Nanobody variants against a Halorubellaceae DUF309 protein

The starting design was a 122-residue nanobody that sat against a helical face of a DUF309 domain-containing protein from Halorubellaceae. All structures and binding effects described here were computed, and none was measured.

Target sequence: MSTEPAPDRTPTNRLELSRAEAWVVHHVVLAHLLDEDADAQPWWALEVAEKLEAGENRFTAFEAWRLRCALVEYADRDATPEADVALSVAVVDRIDSEFDGPPAALC

Starting design: QVQLVESGGALVQPGGSLRLSCAASGFTFSSNAMRWYRQAPGKEREWVAGISADGDDTSYEDSVEGRFTISRDDARNTVYLQMNSLKPEDTAVYYCTKIGSDSSSKRYDIYWGQGTQVTVSS

Backbone model:
Amino acid sequence: MSTEPAPDRTPTNRLELSRAEAWVVHHVVLAHLLDEDADAQPWWALEVAEKLEAGENRFTAFEAWRLRCALVEYADRDATPEADVALSVAVVDRIDSEFDGPPAALC
Amino acid sequence: QVQLVESGGALVQPGGSLRLSCAASGFTFSSNAMRWYRQAPGKEREWVAGISADGDDTSYEDSVEGRFTISRDDARNTVYLQMNSLKPEDTAVYYCTKIGSDSSSKRYDIYWGQGTQVTVSS
Repeated sequence: MSTEPAPDRTPTNRLELSRAEAWVVHHVVLAHLLDEDADAQPWWALEVAEKLEAGENRFTAFEAWRLRCALVEYADRDATPEADVALSVAVVDRIDSEFDGPPAALC
Repeated sequence: QVQLVESGGALVQPGGSLRLSCAASGFTFSSNAMRWYRQAPGKEREWVAGISADGDDTSYEDSVEGRFTISRDDARNTVYLQMNSLKPEDTAVYYCTKIGSDSSSKRYDIYWGQGTQVTVSS
């Protein structure tokens, strides 16, 4: 019997991340959580960060979509190291292959 | 919509040279950094080279530095990859990319060309 609140019936799918990929994803998500100008923390970022820290690899399509947008933005920044750009692009490609959720075009 | 069209891929002997081109449209080319990626058979896509929007900064993956040169011609909306001293390990489909938004749909994404095949074989 689960001691956690029953999860929402929202479907999840697996997103495999290498150790290096997980570091980049966590960094990007933390930037959203630590944004001092935000009136409230984005709930998707909190959920993704908690899952990463727990070693969970299943995400909703909405979580994956929001993460995808954040990774594209991060990869576009002039200051982002090229290694992080490559890792971000790899995760974006994997989200595109594993999730049939919202169109990527809405970022 | 963003279009990126690579050309110049060919079969060449080891030690040979090729120049790849990528014709770009659907965004403000001069305001965008451009990158080349490649994908060898059975491998993941890997970054090869990048050039800043103003053209002043270039960077290369270690295995191609000194052999490959990225450049851009903003008047022709074209980015180039000059590949010298080609090795069998350079065999791959080469893609140019741009990251960011297009000028019409305002899609914020990673945009890829269709790729051009480079084969280095004796």

Numbering runs sequentially along each chain, without an antibody scheme. In the binder's CDR1, Arg35 formed a salt bridge with target Glu82 and lay against Val85. In CDR3, Ile99, Tyr108 and Ile110 covered target Val72, Glu73, Ala75, Asp76, Val89 and Val92, while Asp109 paired with target Arg68. From the framework, Arg45 paired with target Asp93, and Trp47 and Trp112 rested on target Glu82 and Val89, respectively. Each round was built on and compared with the baseline, the best design up to that point.

Round 1 combined R35T, Y108D and I110V. Binder Arg35 had paired with target Glu82, Tyr108 had hydrogen-bonded to target Asp76, and Ile110 had nestled among target Val72, Val89 and Val92. Together the swaps were a large setback for predicted binding. No reliable pose emerged, perhaps because they removed a charge pair, reduced hydrophobic cover and put an acid near acidic target residues.

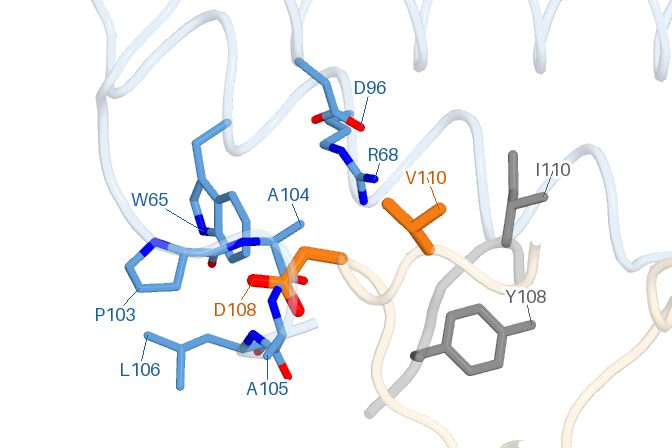
Y108D and I110V, with old side chains in gray, new ones in orange and target residues, including Trp65, Arg68 and Asp96, in blue. In every panel, a dashed line is a polar contact in that particular model; the description keeps to bonds found in a majority of the models.

Round 2 tried R35H, G100A and I110G, altering the same arginine and isoleucine along with a glycine that grazed target Asp76. Predicted affinity came out far behind the baseline, and the binder could not be placed with confidence. Glycine offers no side chain to the target's valines, though that swap's share of the loss was not isolated.

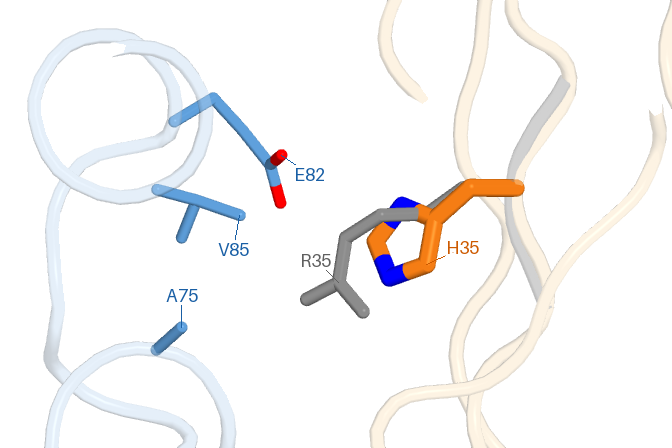
R35H with target Ala75, Glu82 and Val85.

Round 3 made I99V alone, where the isoleucine had rested on target Ala75 and Asp76. With valine, the binder was predicted to bind far less tightly and had no dependable pose. Valine is only one carbon smaller, which suggests that this contact needed the full reach of isoleucine.

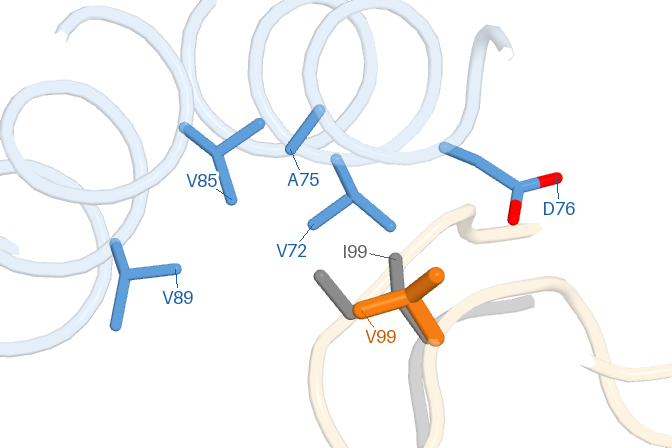
I99V with target Val72, Ala75, Asp76, Val85 and Val89.

Round 4 made Y108F, removing the hydroxyl from a tyrosine that lay across target Val72, Glu73 and Asp76 and hydrogen-bonded to Asp76. The swap was a large improvement for predicted binding and entered the baseline. Phe108 kept only the packing against Asp76, so the contacts do not explain the gain. Possibly the hydroxyl had cost more to remove from water than its hydrogen bond repaid.

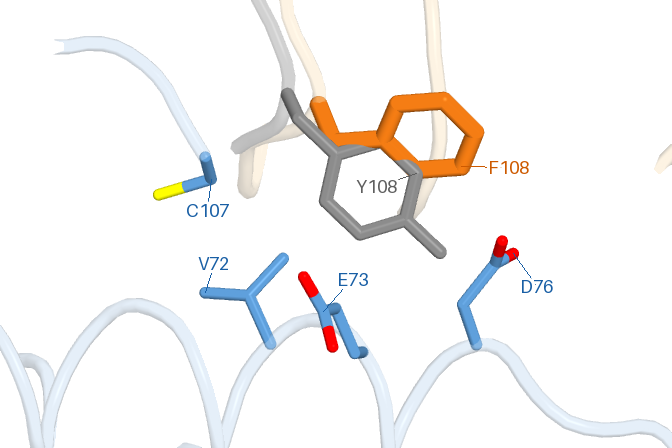
Y108F with target Val72, Glu73, Asp76 and Cys107.

Round 5 combined R35D, I99Y and D109K. Binder Arg35 and Asp109 had formed salt bridges with target Glu82 and Arg68, and Ile99 had touched target Ala75 and Asp76. Computed affinity fell far behind the baseline, with no credible pose. Both salt bridges would have become pairs of like charges, a likely penalty to which the bulky tyrosine may have added.

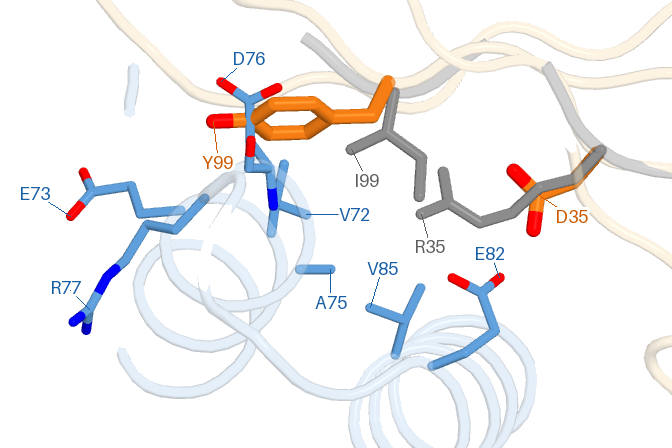
I99Y and R35D with target residues including Ala75, Asp76, Glu82 and Val85.

Round 6 made S103D at a CDR3 serine that had no lasting contact with the target. The binder was predicted to bind about as tightly as before, and the baseline was unchanged. The aspartate found no steady partner either, so its charge probably lay too far from the interface to matter.

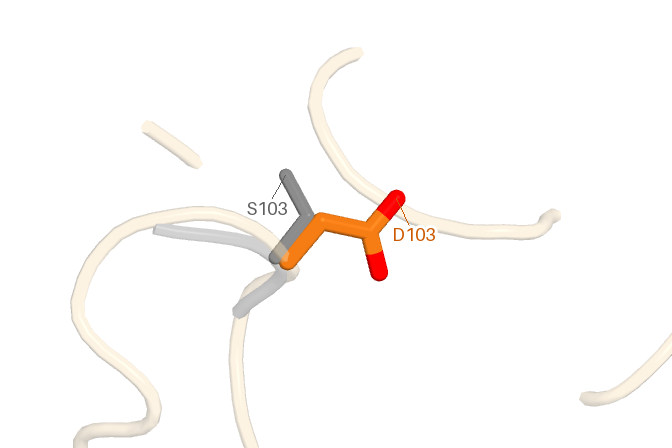
S103D, with no target residue close enough to be drawn.

Round 7 brought together R35L, G50K and I110L. Binder Arg35 had paired with target Glu82, Gly50 in CDR2 had brushed that same glutamate, and Ile110 had covered the valine patch. The set was a large setback for modelled binding and left the pose uncertain. The missing salt bridge, crowding by lysine or the different branching of leucine could each have contributed.

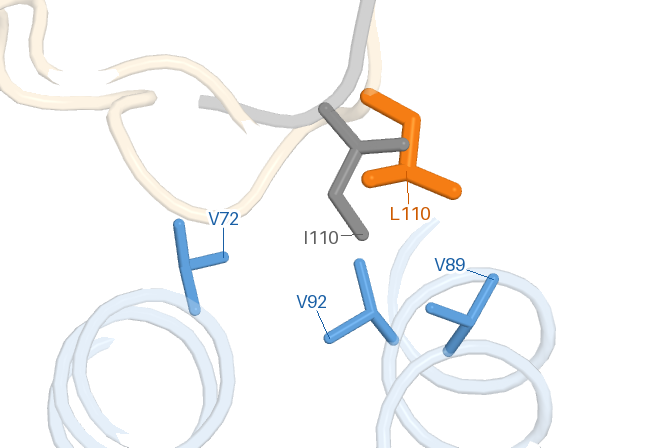
I110L with target Val72, Val89 and Val92.

Round 8 tried R35G, S59G and R107W. Binder Ser59, in CDR2, had lightly touched Arg35's partner, target Glu82, while binder Arg107 had no regular contact. Predicted affinity came out far below the baseline, and no convincing complex formed. Arg35 had the most contact to lose, making its removal the likeliest cause.

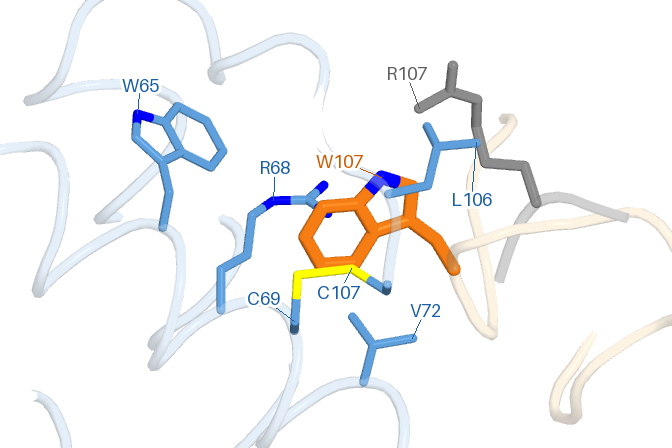
R107W with target residues including Trp65, Arg68, Val72 and Cys107.

Round 9 made R35H by itself, replacing the arginine that met target Glu82 and Val85. With histidine, the binder was expected to bind far less tightly, and its placement was unreliable. Histidine is shorter and mostly uncharged at neutral pH, so it probably could not sustain the salt bridge.

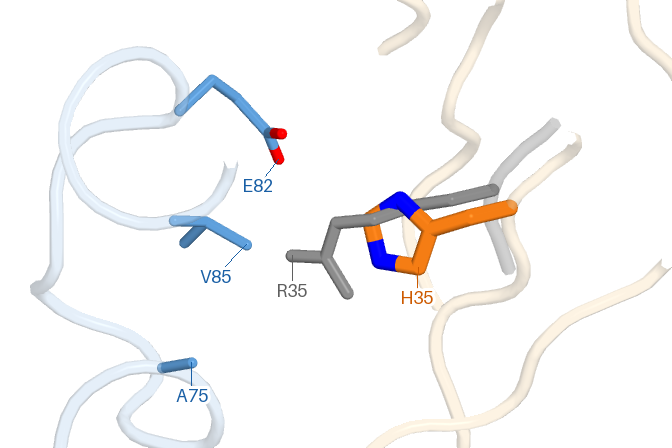
R35H alongside target Ala75, Glu82 and Val85.

Round 10 made R35A, trimming the side chain that reached target Glu82 and Val85 to a methyl group. This was a large setback for computed binding, with no trustworthy pose. Alanine is unlikely to clash, which points to the loss of arginine's own contacts as the cause.

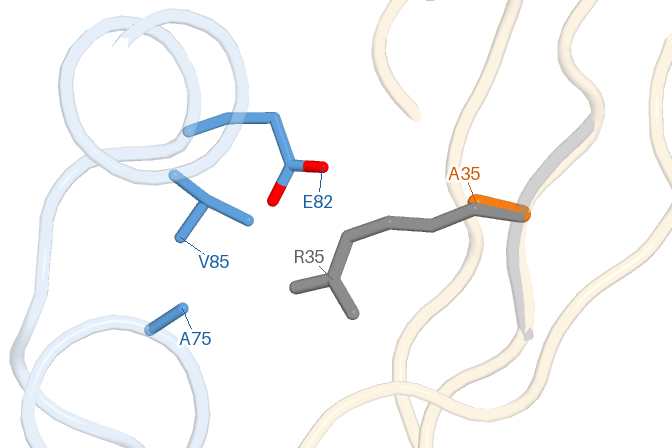
R35A with target Ala75, Glu82 and Val85.

Round 11 made I99L at the binder's contact with target Ala75 and Asp76. Set against the baseline, predicted affinity came out far behind. Leu99 still touched Ala75 but no longer met Asp76. Since leucine matches isoleucine in size, and valine matches it in branching near the backbone, the site seemed to need both features together.

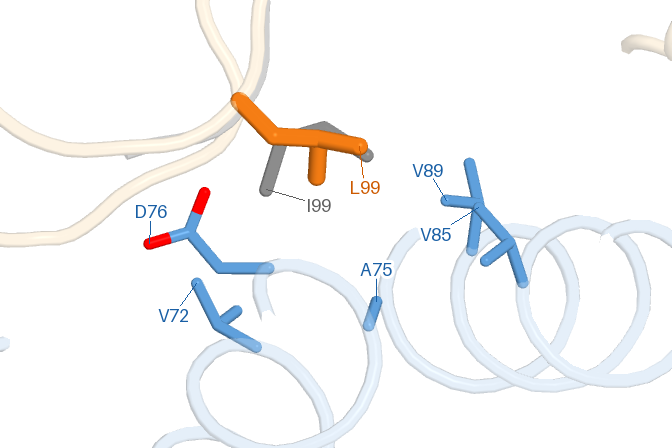
I99L with target Val72, Ala75, Asp76, Val85 and Val89.

Round 12 combined S59H, I99E and F108E. Binder Ser59 had skimmed target Glu82, and both Ile99 and Phe108 had leaned on target Asp76. The variant was predicted to bind far less tightly and had no well-defined pose. Two new carboxylates beside Asp76 would plausibly have replaced packing with repulsion.

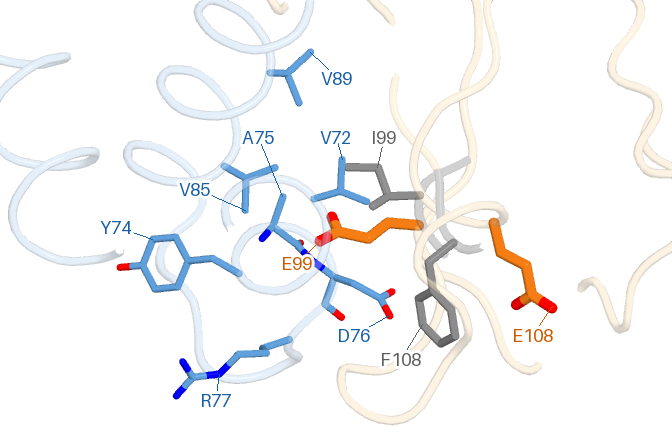
I99E and F108E with target residues including Val72, Ala75, Asp76 and Arg77.

Round 13 made R35S, putting a small polar residue where arginine had engaged target Glu82 and Val85. The swap was a major setback for predicted binding, and no pose could be trusted. Serine can donate a hydrogen bond, but it presumably fell well short of the glutamate.

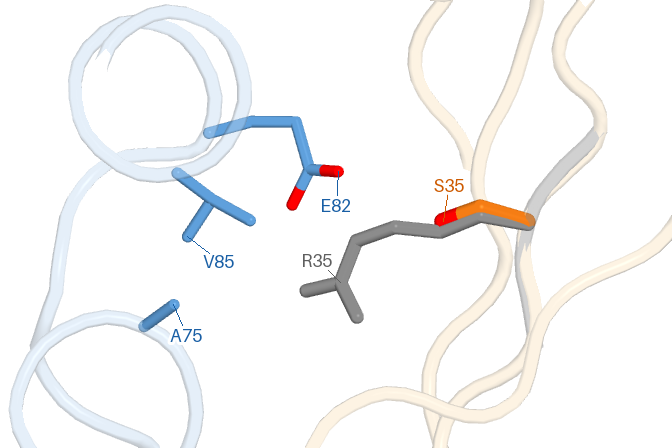
R35S with target Ala75, Glu82 and Val85.

Round 14 tried S59D, G100Y and F108Q. Binder Ser59 and Gly100 had made glancing contact with target Glu82 and Asp76, respectively, and Phe108 had rested against Asp76. Modelled affinity came out far behind the baseline. The binder shifted, and none of the new residues held a steady contact. An acid near Glu82, added bulk at position 100 or loss of the phenyl ring may have displaced it.

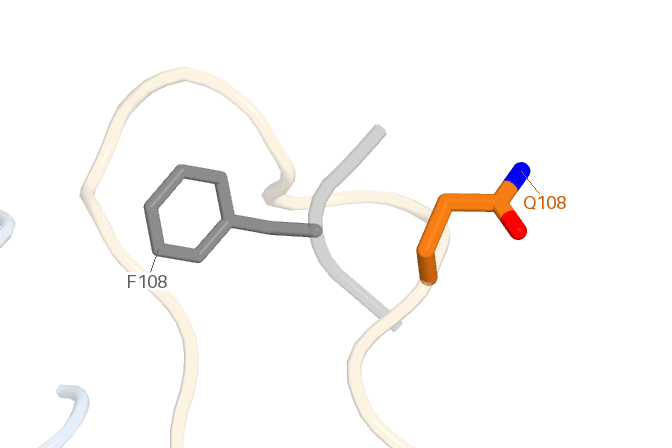
F108Q, with no target residue near enough to be drawn.

Round 15 made R35N, offering target Glu82 and Val85 an amide in place of arginine. With asparagine, the binder was predicted to hold the target far less tightly, and its position was unresolved. Polarity apparently could not stand in for arginine's length and charge.

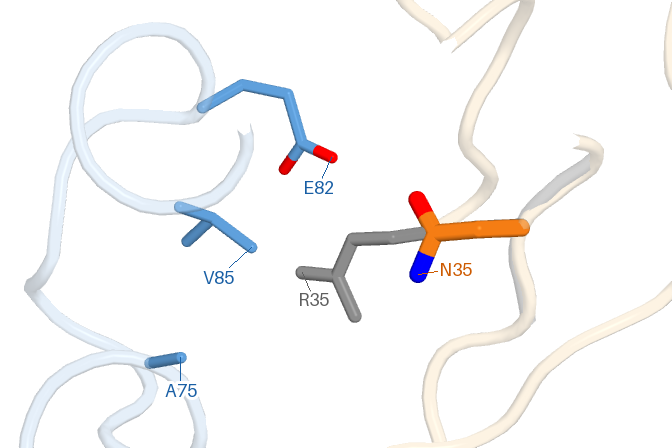
R35N with target Ala75, Glu82 and Val85.

Round 16 combined S103D, R107S and F108K. Of these binder residues, only Phe108 had a steady contact, against target Asp76. The swaps were an improvement for predicted binding, and all three entered the baseline. Lys108 lay along target Glu73 and Asp76, formed a salt bridge with Asp76 and made a backbone-to-backbone hydrogen bond with target Cys107. Binder Ser107 also touched that cysteine, while Asp103 stayed free. Lysine plausibly suited the acidic patch, but its effect was not separated from that of the other swaps.

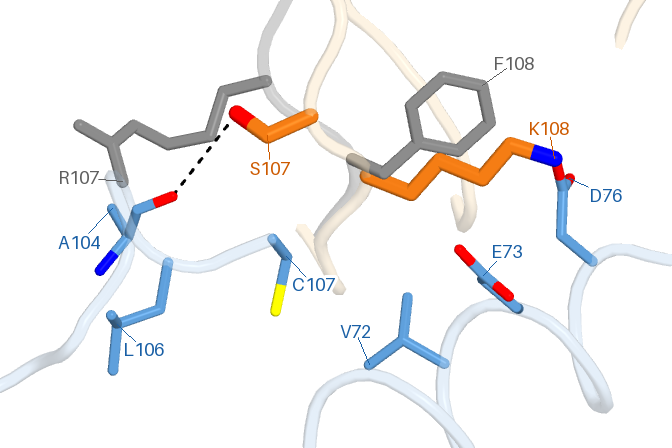
F108K and R107S with target residues including Glu73, Asp76 and Cys107.

Round 17 made K108E, reversing the charge of the residue that met target Glu73, Asp76 and Cys107. Predicted affinity came out far behind the baseline, without a reliable pose. Glutamate could in principle make the same backbone hydrogen bond, so the likely cause was a salt bridge exchanged for repulsion.

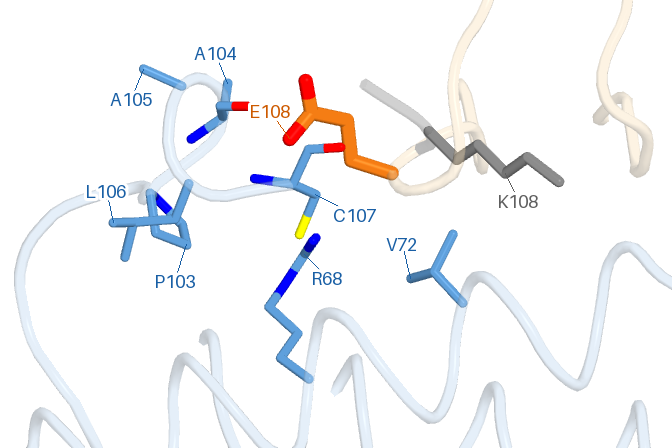
K108E with target residues including Arg68, Val72, Leu106 and Cys107.

Round 18 tried R35K, S59A and S107Q. Binder Arg35 had paired with target Glu82, Ser59 had grazed it, and Ser107 had touched target Cys107. With these swaps, the binder was predicted to bind far less tightly. It moved so that Lys35 lay against target Glu53, and neither Ala59 nor Gln107 had a steady partner. Binder Trp47 and Lys108 also lost their packing against target Ala86 and Asp76. A positive charge at position 35 may not have been enough, though the accompanying swaps leave that open.

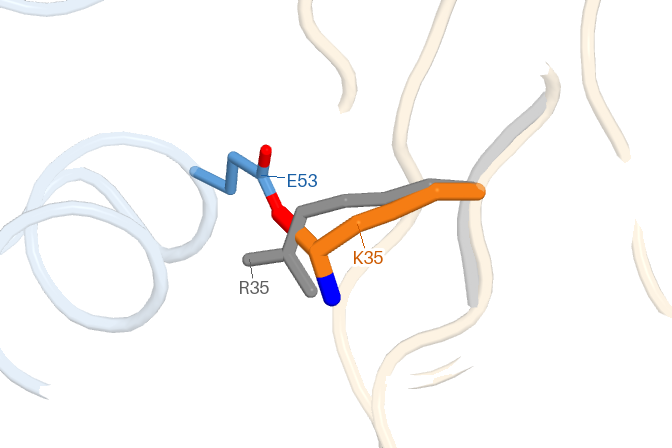
R35K with target Glu53.

The best design overall came from round 16. It differed from the start by S103D, R107S and Y108K, ranked far above it in predicted binding and had a confidently modelled interface.

Final design: QVQLVESGGALVQPGGSLRLSCAASGFTFSSNAMRWYRQAPGKEREWVAGISADGDDTSYEDSVEGRFTISRDDARNTVYLQMNSLKPEDTAVYYCTKIGSDDSSKSKDIYWGQGTQVTVSS

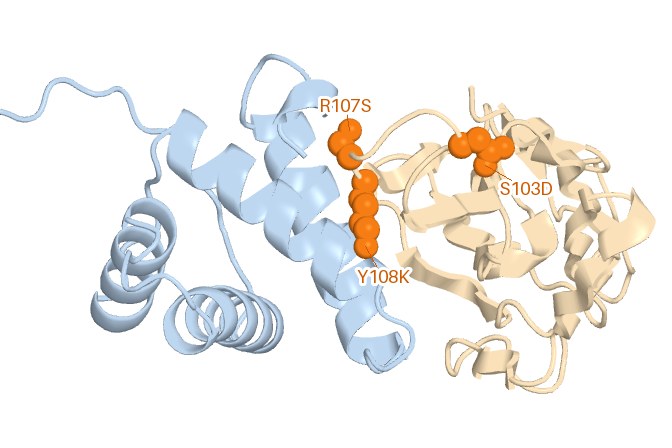
The whole final complex, with the target in pale blue, the binder in pale orange and side chains that differ from the start as orange spheres.

For this target, the predictions favored arginine at binder position 35, reaching target Glu82 and Val85, and isoleucine at 99, fitted against target Ala75 and Asp76. Every single swap at either position was predicted to weaken binding greatly. At 108, phenylalanine was preferred to tyrosine, and the best design carried lysine there, paired with target Asp76, beside a serine that touched target Cys107. Position 103 accepted either serine or aspartate.

The favored interface also kept binder Ile110 on the target's valine patch and Asp109 paired with target Arg68, though neither was varied alone. The unchanged framework supplied the rest: Tyr37 and Trp112 on target Val89, Trp47 on target Glu82 and Ala86, and Glu44 and Arg45 paired with target Arg94 and Asp93. The predictions argued against shortening or neutralizing Arg35, reshaping Ile99 even conservatively, and placing acidic side chains opposite the target's Glu73, Asp76 and Glu82.